The binder covers a helical face of a phage tail assembly protein from Sphingomonadaceae, along with a loop near the protein's N-terminus. On this surface, hydrophobic side chains lie among charged ones.

Target sequence: MELNDQMPSVDDLPEEMVITFRKLLTLGEISYDQIVLREPTALQVTQWDKLSGVEADIVAVSIVSGIPKPAVEKLPIRDLIKASRFIASFLG

Starting antibody Fv: VH: QVQLVQSGAEVKKPGSSVKVSCKASGYTSRHYFFNWVRQAPGQGLEWMGRVFPTYGFTDYAEKFKKRVTITADKSTSTAYMELSSLRSEDTAVYYCAREADYLPILEYWGQGTLVTVSS VL: EIVLTQSPDFQSVTPKEKVTITCSANSAVKGVYWYQQKPDQSPKLWVHGASSSASGVPSRFSGSGSGTDFTLTINSLEAEDAATYYCHHVDDDYQTFGGGTKVEIK

Backbone model:
């Protein structure tokens, strides 16, 4: 999805964020061309709330997107930052 | 609310370096960039670079890439910008600005630090 | 590399008149943010998104545009609106500002 980033206000959180990759992320026979993120459930948050740093962000993105952790680990850092900032926006 | 307080004005000689600090206070998440933006007298705003403190990840404007180092200290919520090989053209007010929690908008600005480079 | 060109550089406008400031990119961008700066003050985030403004920004300010051409409009200029306005673009690894438009009261 080419999202024309109108740069919404902090008060206008979208229900989902889609990050489309310039290059496919490949893990074995499976390729991913995007990540789709939504507000995490409380159960999902429990899976990373004791982790810190980059590892916490990788796990959070994996759990929320459904993308396997090894594939998320291949993300460019800028994409990981975008994804983790969106997830964190729901957690305060 | 978030507040950014910068270090005081400095007078420098050509060829030297300057290091400006920017301390954030108030509620802050760990998912934000500190940005550095400068403004020469009577001129417009010029983006220099940014740091993501959690990862220590930086982006630099090409113009400054060889002379600027931007760092952060998470334990003190402080970002630093060091500019080396100063010239008179580097005389400017240097601002730090923090992005909003999940958008790349420069929501919070420091008061600015005047750096004067003269022989 | 994106270059933002603001026009005009300077406007002197009668109170209550409409002010139009343009920001043109040398190739398509997803959007721009607008900042207001008064003399001897830090810039302030002013307009972001099509209909969104920062807290405390009067409703007379609005942003519009897409692609390469963006506009900041002040529908009825007030004295306190005299300032310099900057557009701002953020890409993945760099940011850039327009050159600024100074608005004065005639």
């Amino acid at each position: 999805m080419e999202l024309n980033d109108q740069m919404p206000s902090v008060d206008d959180l979208p229900e989902e964020m889609v990050i489309t990759f310039r290059k496919l992320l490949t893990l074995g026979e499976i390729s991913y061309d995007q990540i789709v993120l939504r507000e995490p459930t409380a159960l999902q948050v429990t899976q990373w709330d004791k982790l810190s740093g980059v590892e916490a962000d990788i796990v959070a993105v994996s759990i929320v997107s459904g993308i396997p952790k090894p594939a998320v680990e291949k993300l460019p850092i800028r994409d990981l930052i975008k994804a983790s900032r969106f997830i964190a926006s729901f957690l305060g | 609310q978030v507040q950014l307080v910068q270090s005081g004005a400095e007078v420098k000689k050509p060829g030297s370096s300057v290091k400006v600090s920017c301390k954030a206070s108030g509620y802050t998440s760990r998912h934000y960039f500190f940005n550095w933006v400068r403004q020469a007298p009577g001129q417009g705003l010029e983006w220099m670079g940014r740091v993501f403190p959690t990862y220590g990840f930086t982006d630099y404007a090409e113009k400054f890439k060889k002379r600027v180092t931007i760092t952060a200290d998470k334990s003190t919520s402080t970002a630093y910008m060091e500019l080396s090989s100063l010239r008179s053209e580097d005389t400017a007010v240097y601002y730090c600005a923090r992005e909003a929690d999940y958008l790349p908008i420069l929501e919070y600005w420091g008061q600015g630090t005047l750096v004067t480079v003269s022989s | 590399e994106i270059v933002l060109t603001q026009s005009p550089d300077f406007q002197s406008v009668t109170p209550k008149e409409k002010v139009t400031i343009t920001c043109s990119a040398n190739s398509a961008v997803k959007g721009v943010y607008w900042y207001q700066q008064k003399p001897d003050q830090s810039p302030k985030l002013w307009v972001h998104g099509a209909s969104s403004s920062a807290s405390g920004v009067p409703s007379r300010f609005s942003g519009s545009g897409s692609g390469t051409d963006f506009t900041l409009t002040i529908n009825s200029l007030e004295a306190e609106d005299a300032a310099t306005y900057y557009c701002h673009h953020v890409d993945d690894d760099y940011q850039t500002f327009g050159g600024g438009t100074k608005v004065e009261i005639k």

All structures and binding outcomes here come from computation, not measurement. Numbering is sequential along each chain. Binder residues are marked heavy or light, and unmarked residues belong to the target.

## Step 1: heavy F57L + light D92E + light D93P

In CDR-H2, heavy Phe57 rests against Ile77, Arg78 and Ile81. In CDR-L3, light Asp92 pairs with Lys82 and makes a backbone hydrogen bond to Arg78, which light Asp93 also touches. What happens when all three change?

Predicted binding is reduced. Heavy Leu57 reaches only Arg78, light Glu92 merely grazes it, and light Pro93 has no stable partner. Lost packing and lost polar bonds could both contribute.

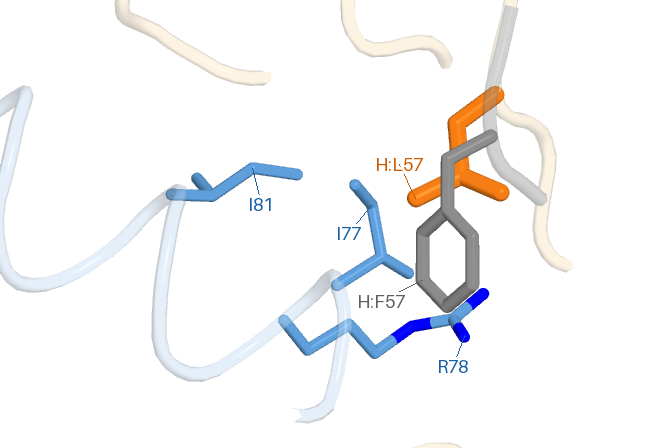
Heavy F57L beside Ile77, Arg78 and Ile81, with the old side chain gray, the new one orange and target residues blue. Dashes in these pictures mark polar contacts in a single prediction; the text counts only contacts that most of the models share.

## Step 2: heavy Y55L + heavy F57Y

Heavy Tyr55 lies against Val54, Ile77, Leu80 and Ile81 and hydrogen-bonds to Asp57, while heavy Phe57 shares both isoleucines. How do leucine and tyrosine fare here?

Predicted binding is greatly reduced. The binder cannot be placed reliably, so no contacts are available to explain the loss.

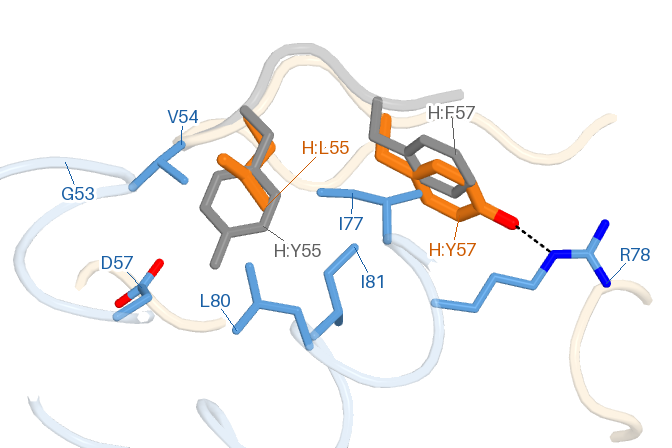
Heavy Y55L + heavy F57Y near Val54, Asp57, Ile77, Arg78 and Ile81.

## Step 3: heavy E99D + light S52K

Heavy Glu99 in CDR-H3 forms a salt bridge with Arg85, and light Ser52 in CDR-L2 brushes Ser9. What do a shorter acid and an added positive charge do?

They improve predicted binding, and this design becomes the running best. Heavy Asp99 keeps the bridge, while light Lys52 finds no lasting partner in this model. The contacts leave the gain unexplained.

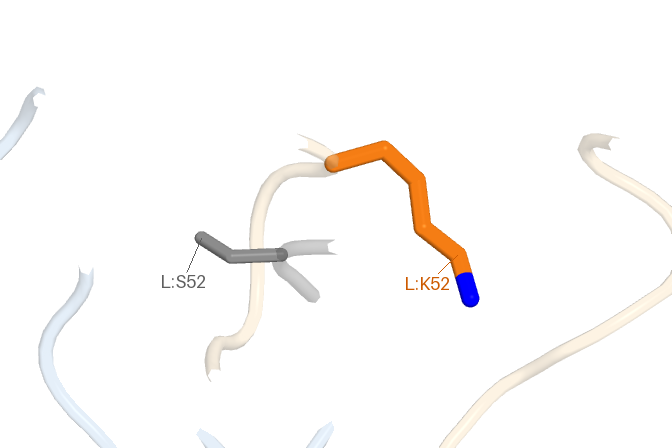
Light S52K, with the old binder laid onto the new pose and no target residue near enough to draw.

## Step 4: heavy D101N + heavy Y102N

In CDR-H3, heavy Asp101 hydrogen-bonds to Arg85 through its backbone, and heavy Tyr102 spreads across Leu13, Pro14, Met17, Arg85, Phe86 and Ser89. What if both become asparagine?

Predicted binding is about unchanged, and the running best stays. Heavy Asn101 loses the bond, and heavy Asn102 keeps only Leu13 and Ser89. Heavy Leu103 now reaches Leu13, perhaps compensating.

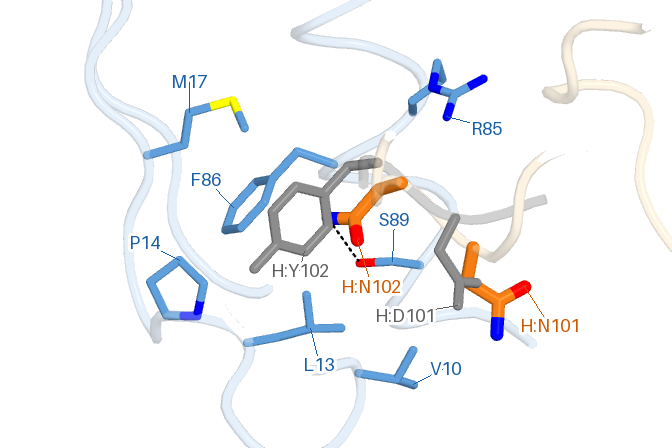
Heavy D101N + heavy Y102N near Leu13, Pro14, Arg85, Phe86 and Ser89.

## Step 5: heavy H31Y + heavy D99Q

Heavy His31 in CDR-H1 hydrogen-bonds to Asp57 and sits against Ser84, Arg85 and Ala88, with a backbone bond to Arg85. Heavy Asp99 pairs with that arginine. What follows from a larger ring and a neutral amide?

A large reduction in predicted binding follows, with no dependable pose. Crowding at the helix or the missing charge may be responsible, but the two cannot be separated.

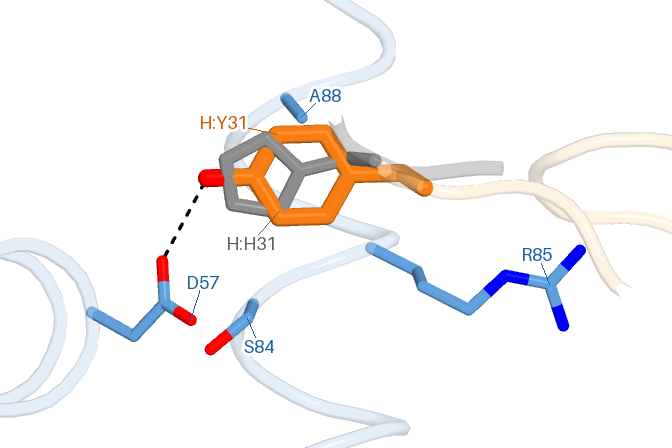
Heavy H31Y beside Asp57, Ser84, Arg85 and Ala88.

## Step 6: heavy D101A + light V29I

Heavy Asp101 meets Arg85 through its backbone, and light Val29 in CDR-L1 has no regular target contact. Does it matter if one shrinks and the other grows?

Predicted binding is improved, and both replacements carry forward. Heavy Ala101 keeps the backbone bond, heavy Leu103 regains its own to Arg85, and light Ile29 stays off the target. CDR-H3 may sit better around the arginine, though neither replacement is tested alone.

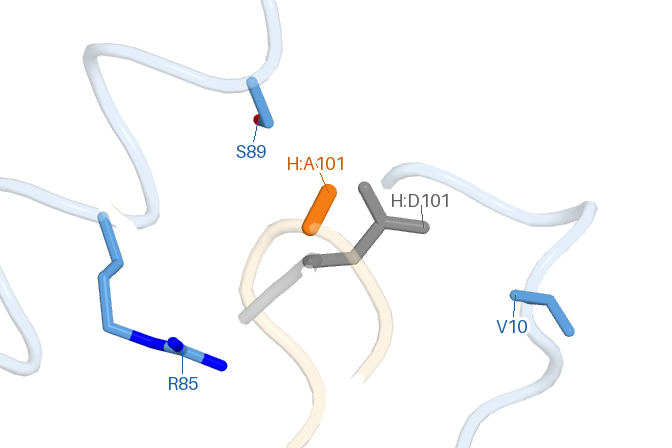
Heavy D101A near Val10, Arg85 and Ser89.

## Step 7: heavy F33L + light K30Q

Heavy Phe33 in CDR-H1 presses against Ile81 and Arg85, while light Lys30 in CDR-L1 skims Asn4 and Met7. What comes of removing the ring and the charge?

Predicted binding is sharply reduced. Heavy Leu33 loses Ile81, and Arg85 loses its contact with heavy Phe52 and its bond to heavy Leu103. Light Gln30 remains peripheral, making the missing ring the likelier cause.

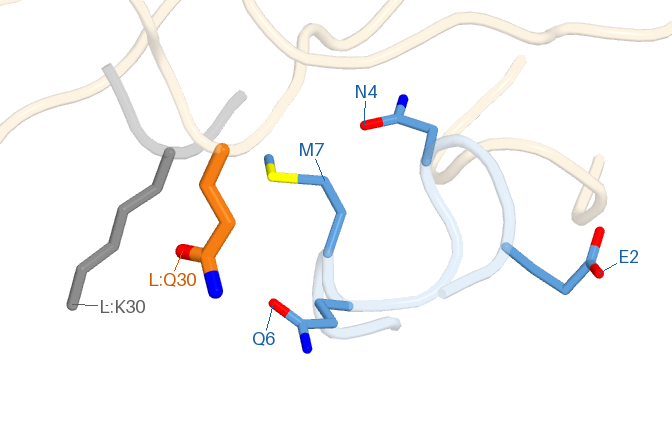
Light K30Q near Glu2, Asn4, Gln6 and Met7.

## Step 8: heavy Y27T + heavy H31M + heavy P104D

Heavy Tyr27 in CDR-H1 touches Gly92 and hydrogen-bonds to its backbone. Heavy His31 bonds to Asp57 and lies along the helix at Arg85, which heavy Pro104 in CDR-H3 only grazes. How does the design respond?

Predicted binding is improved, giving a new running best. Heavy Thr27 lets go of Gly92, and heavy Met31 keeps the helix contacts without the Asp57 bond. Heavy Asp104 forms a salt bridge with Arg85, and light Asp92 gains one with Arg22. The new charge pairs plausibly outweigh the lost hydrogen bonds.

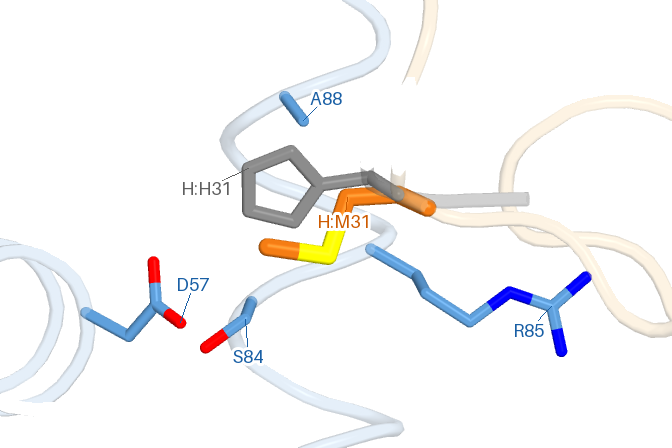
Heavy H31M beside Asp57, Ser84, Arg85 and Ala88.

## Step 9: heavy E107I + light D93E

Heavy Glu107 in CDR-H3 just reaches Val10, and light Asp93 now only brushes Arg78. What do a hydrophobic side chain and a longer acid bring?

Predicted binding stays about level, so neither is kept. The pose shifts, with heavy Ile107 against Met7 and light Glu93 against Arg78. Loss of the bridge between light Asp92 and Arg22 may offset these contacts.

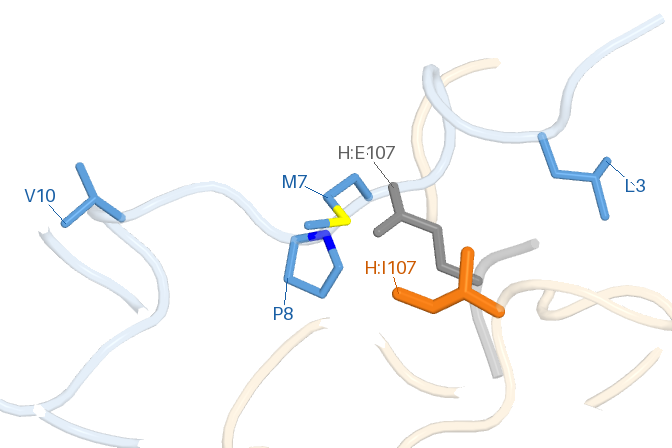
Heavy E107I near Leu3, Met7, Pro8 and Val10.

## Step 10: light G31S + light H48F

Light Gly31 in CDR-L1 grazes Met7, and light His48 in the framework hydrogen-bonds to Ser9. What happens with serine and phenylalanine instead?

Predicted binding is essentially unchanged, and the running best stands. In a shifted pose, light Ser31 has no stable contact and light Phe48 leans on Pro8, possibly an even trade for the hydrogen bond.

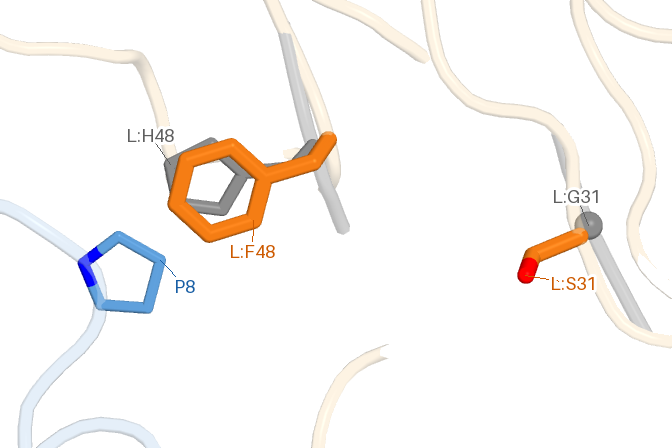
Light G31S + light H48F with Pro8, the old binder laid onto the new pose.

## Step 11: heavy A101T + light G31L

Heavy Ala101 makes its backbone bond to Arg85, and light Gly31 sits at the edge of Met7. Does added bulk make a difference?

It leaves predicted binding much the same and is not kept. Heavy Thr101 preserves the bond, and light Leu31 settles against Met7, a contact that seems to add little.

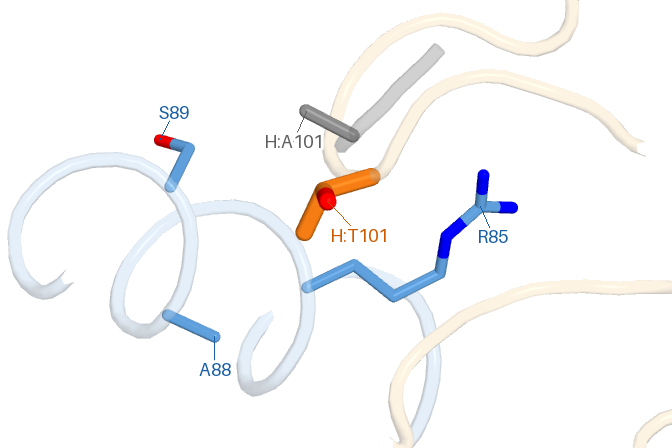
Heavy A101T near Arg85, Ala88 and Ser89.

## Step 12: heavy M31V + heavy F33Q

Heavy Met31 covers Ser84, Arg85 and Ala88, while heavy Phe33 covers Ile81 and Arg85. How do a short branched residue and a polar one compare?

Predicted binding is greatly reduced. Heavy Val31 touches only Arg85, without the backbone bond, and heavy Gln33 scarcely reaches it. As in step 7, thinner packing on this helix is the probable cause.

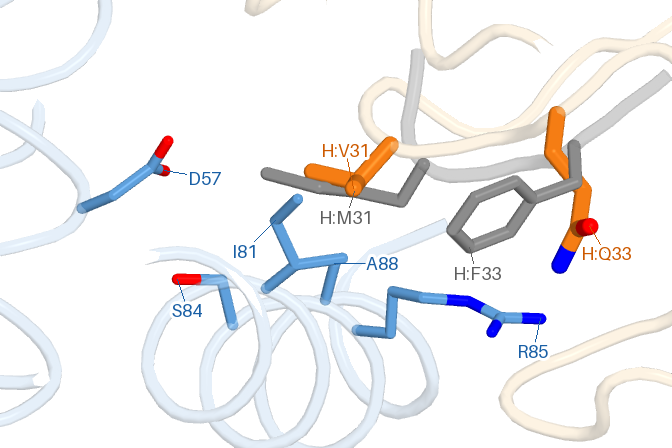
Heavy M31V + heavy F33Q near Ile81, Ser84, Arg85 and Ala88.

## Step 13: heavy A100V + heavy Y102R + light D93E

Heavy Ala100 skims Val10, heavy Tyr102 lies over Pro8, Leu13, Pro14, Arg85 and Phe86, and light Asp93 brushes Arg78. What results from replacing them together?

Predicted binding is about unchanged, and the running best remains. Heavy Val100 grazes Arg85. Heavy Arg102 contacts Leu13, Phe86 and Phe90 and hydrogen-bonds to Ser89 and the Pro14 backbone. Light Glu93 pairs with Arg78, but light Asp92 again loses Arg22. The new polar bonds may only repay that loss and the cost of shedding water.

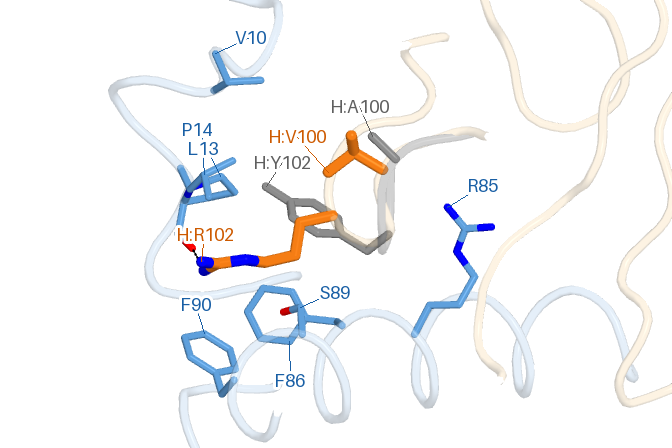
Heavy A100V + heavy Y102R near Val10, Leu13, Pro14, Arg85, Phe86 and Ser89.

## Step 14: heavy D59E + heavy D99Q + heavy D104G

Heavy Asp59 in CDR-H2 pairs with Arg78, while heavy Asp99 and heavy Asp104 pair with Arg85. What if the first acid lengthens and the others turn neutral?

Predicted binding is reduced. The pose shifts, and although heavy Glu59 keeps its bridge, light Asp92 loses its backbone bond to Arg78. Heavy Gln99 and heavy Gly104 give up the bridges to Arg85, probably the main cost.

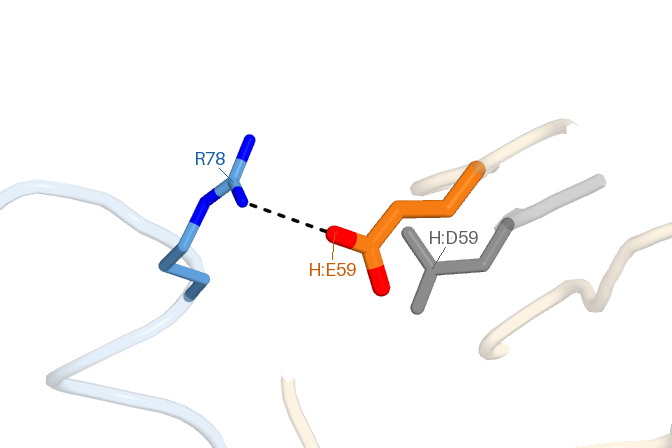
Heavy D59E beside Arg78.

## Step 15: heavy Y55L + light S51A

Heavy Tyr55 still covers Val54, Ile77, Leu80 and Ile81 and bonds to Asp57, whereas light Ser51 in CDR-L2 has no consistent partner. How does leucine do with heavy Phe57 left in place?

Predicted binding is strongly reduced. Heavy Leu55 loses Leu80 and Asp57, and light Ala51 stays off the target. A salt bridge between light Lys52 and Asp12, present in the running best, also disappears. Together with step 2, this suggests that the site needs tyrosine's reach and hydroxyl.

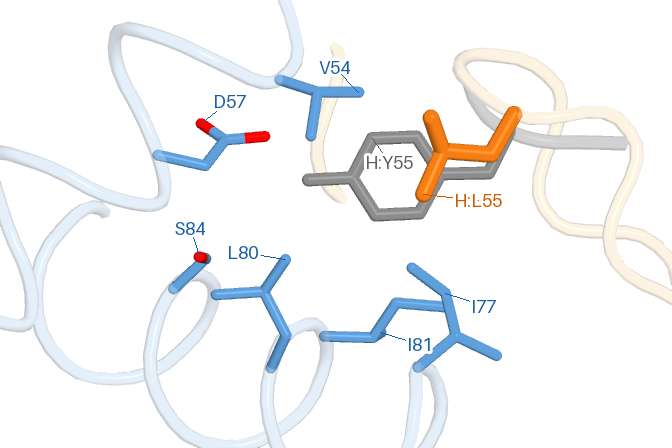
Heavy Y55L near Val54, Asp57, Ile77, Leu80 and Ile81.

## What the predictions favor

The best design overall comes from step 8, with predicted binding greatly improved over the start. It carries Y27T + H31M + E99D + D101A + P104D on the heavy chain and V29I + S52K on the light.

Final sequence: VH: QVQLVQSGAEVKKPGSSVKVSCKASGTTSRMYFFNWVRQAPGQGLEWMGRVFPTYGFTDYAEKFKKRVTITADKSTSTAYMELSSLRSEDTAVYYCARDAAYLDILEYWGQGTLVTVSS VL: EIVLTQSPDFQSVTPKEKVTITCSANSAIKGVYWYQQKPDQSPKLWVHGASKSASGVPSRFSGSGSGTDFTLTINSLEAEDAATYYCHHVDDDYQTFGGGTKVEIK

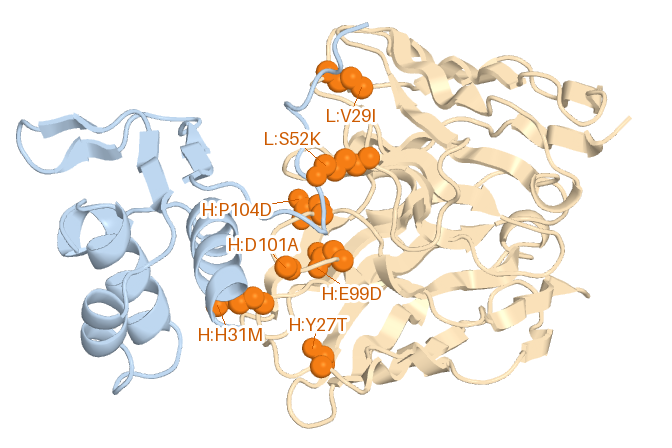
The final complex, with the target pale blue, the binder pale orange and side chains that differ from the start as orange spheres.

The predictions favor aromatic side chains around Ile81: phenylalanine at heavy 33, 52 and 57, and tyrosine at heavy 55, which also bonds to Asp57. Flexible methionine at heavy 31 suits the neighboring stretch of helix.

They also favor surrounding Arg85 with acids at heavy 99 and 104 and backbone hydrogen bonds from heavy 101 and 103. Other charge pairs frame the site: heavy Arg30 with Asp57, heavy Asp59 with Arg78, and light Asp92 with Arg22 and Lys82.

Positions facing the target's N-terminal loop, such as heavy 102 and 107 and light 31 and 48, appear tolerant, with little gained from the replacements tried. The changes to avoid, judging from replacements made in combination, are removing the rings at heavy 33, 55 or 57, putting tyrosine or valine at heavy 31, and neutralizing the acids around Arg85.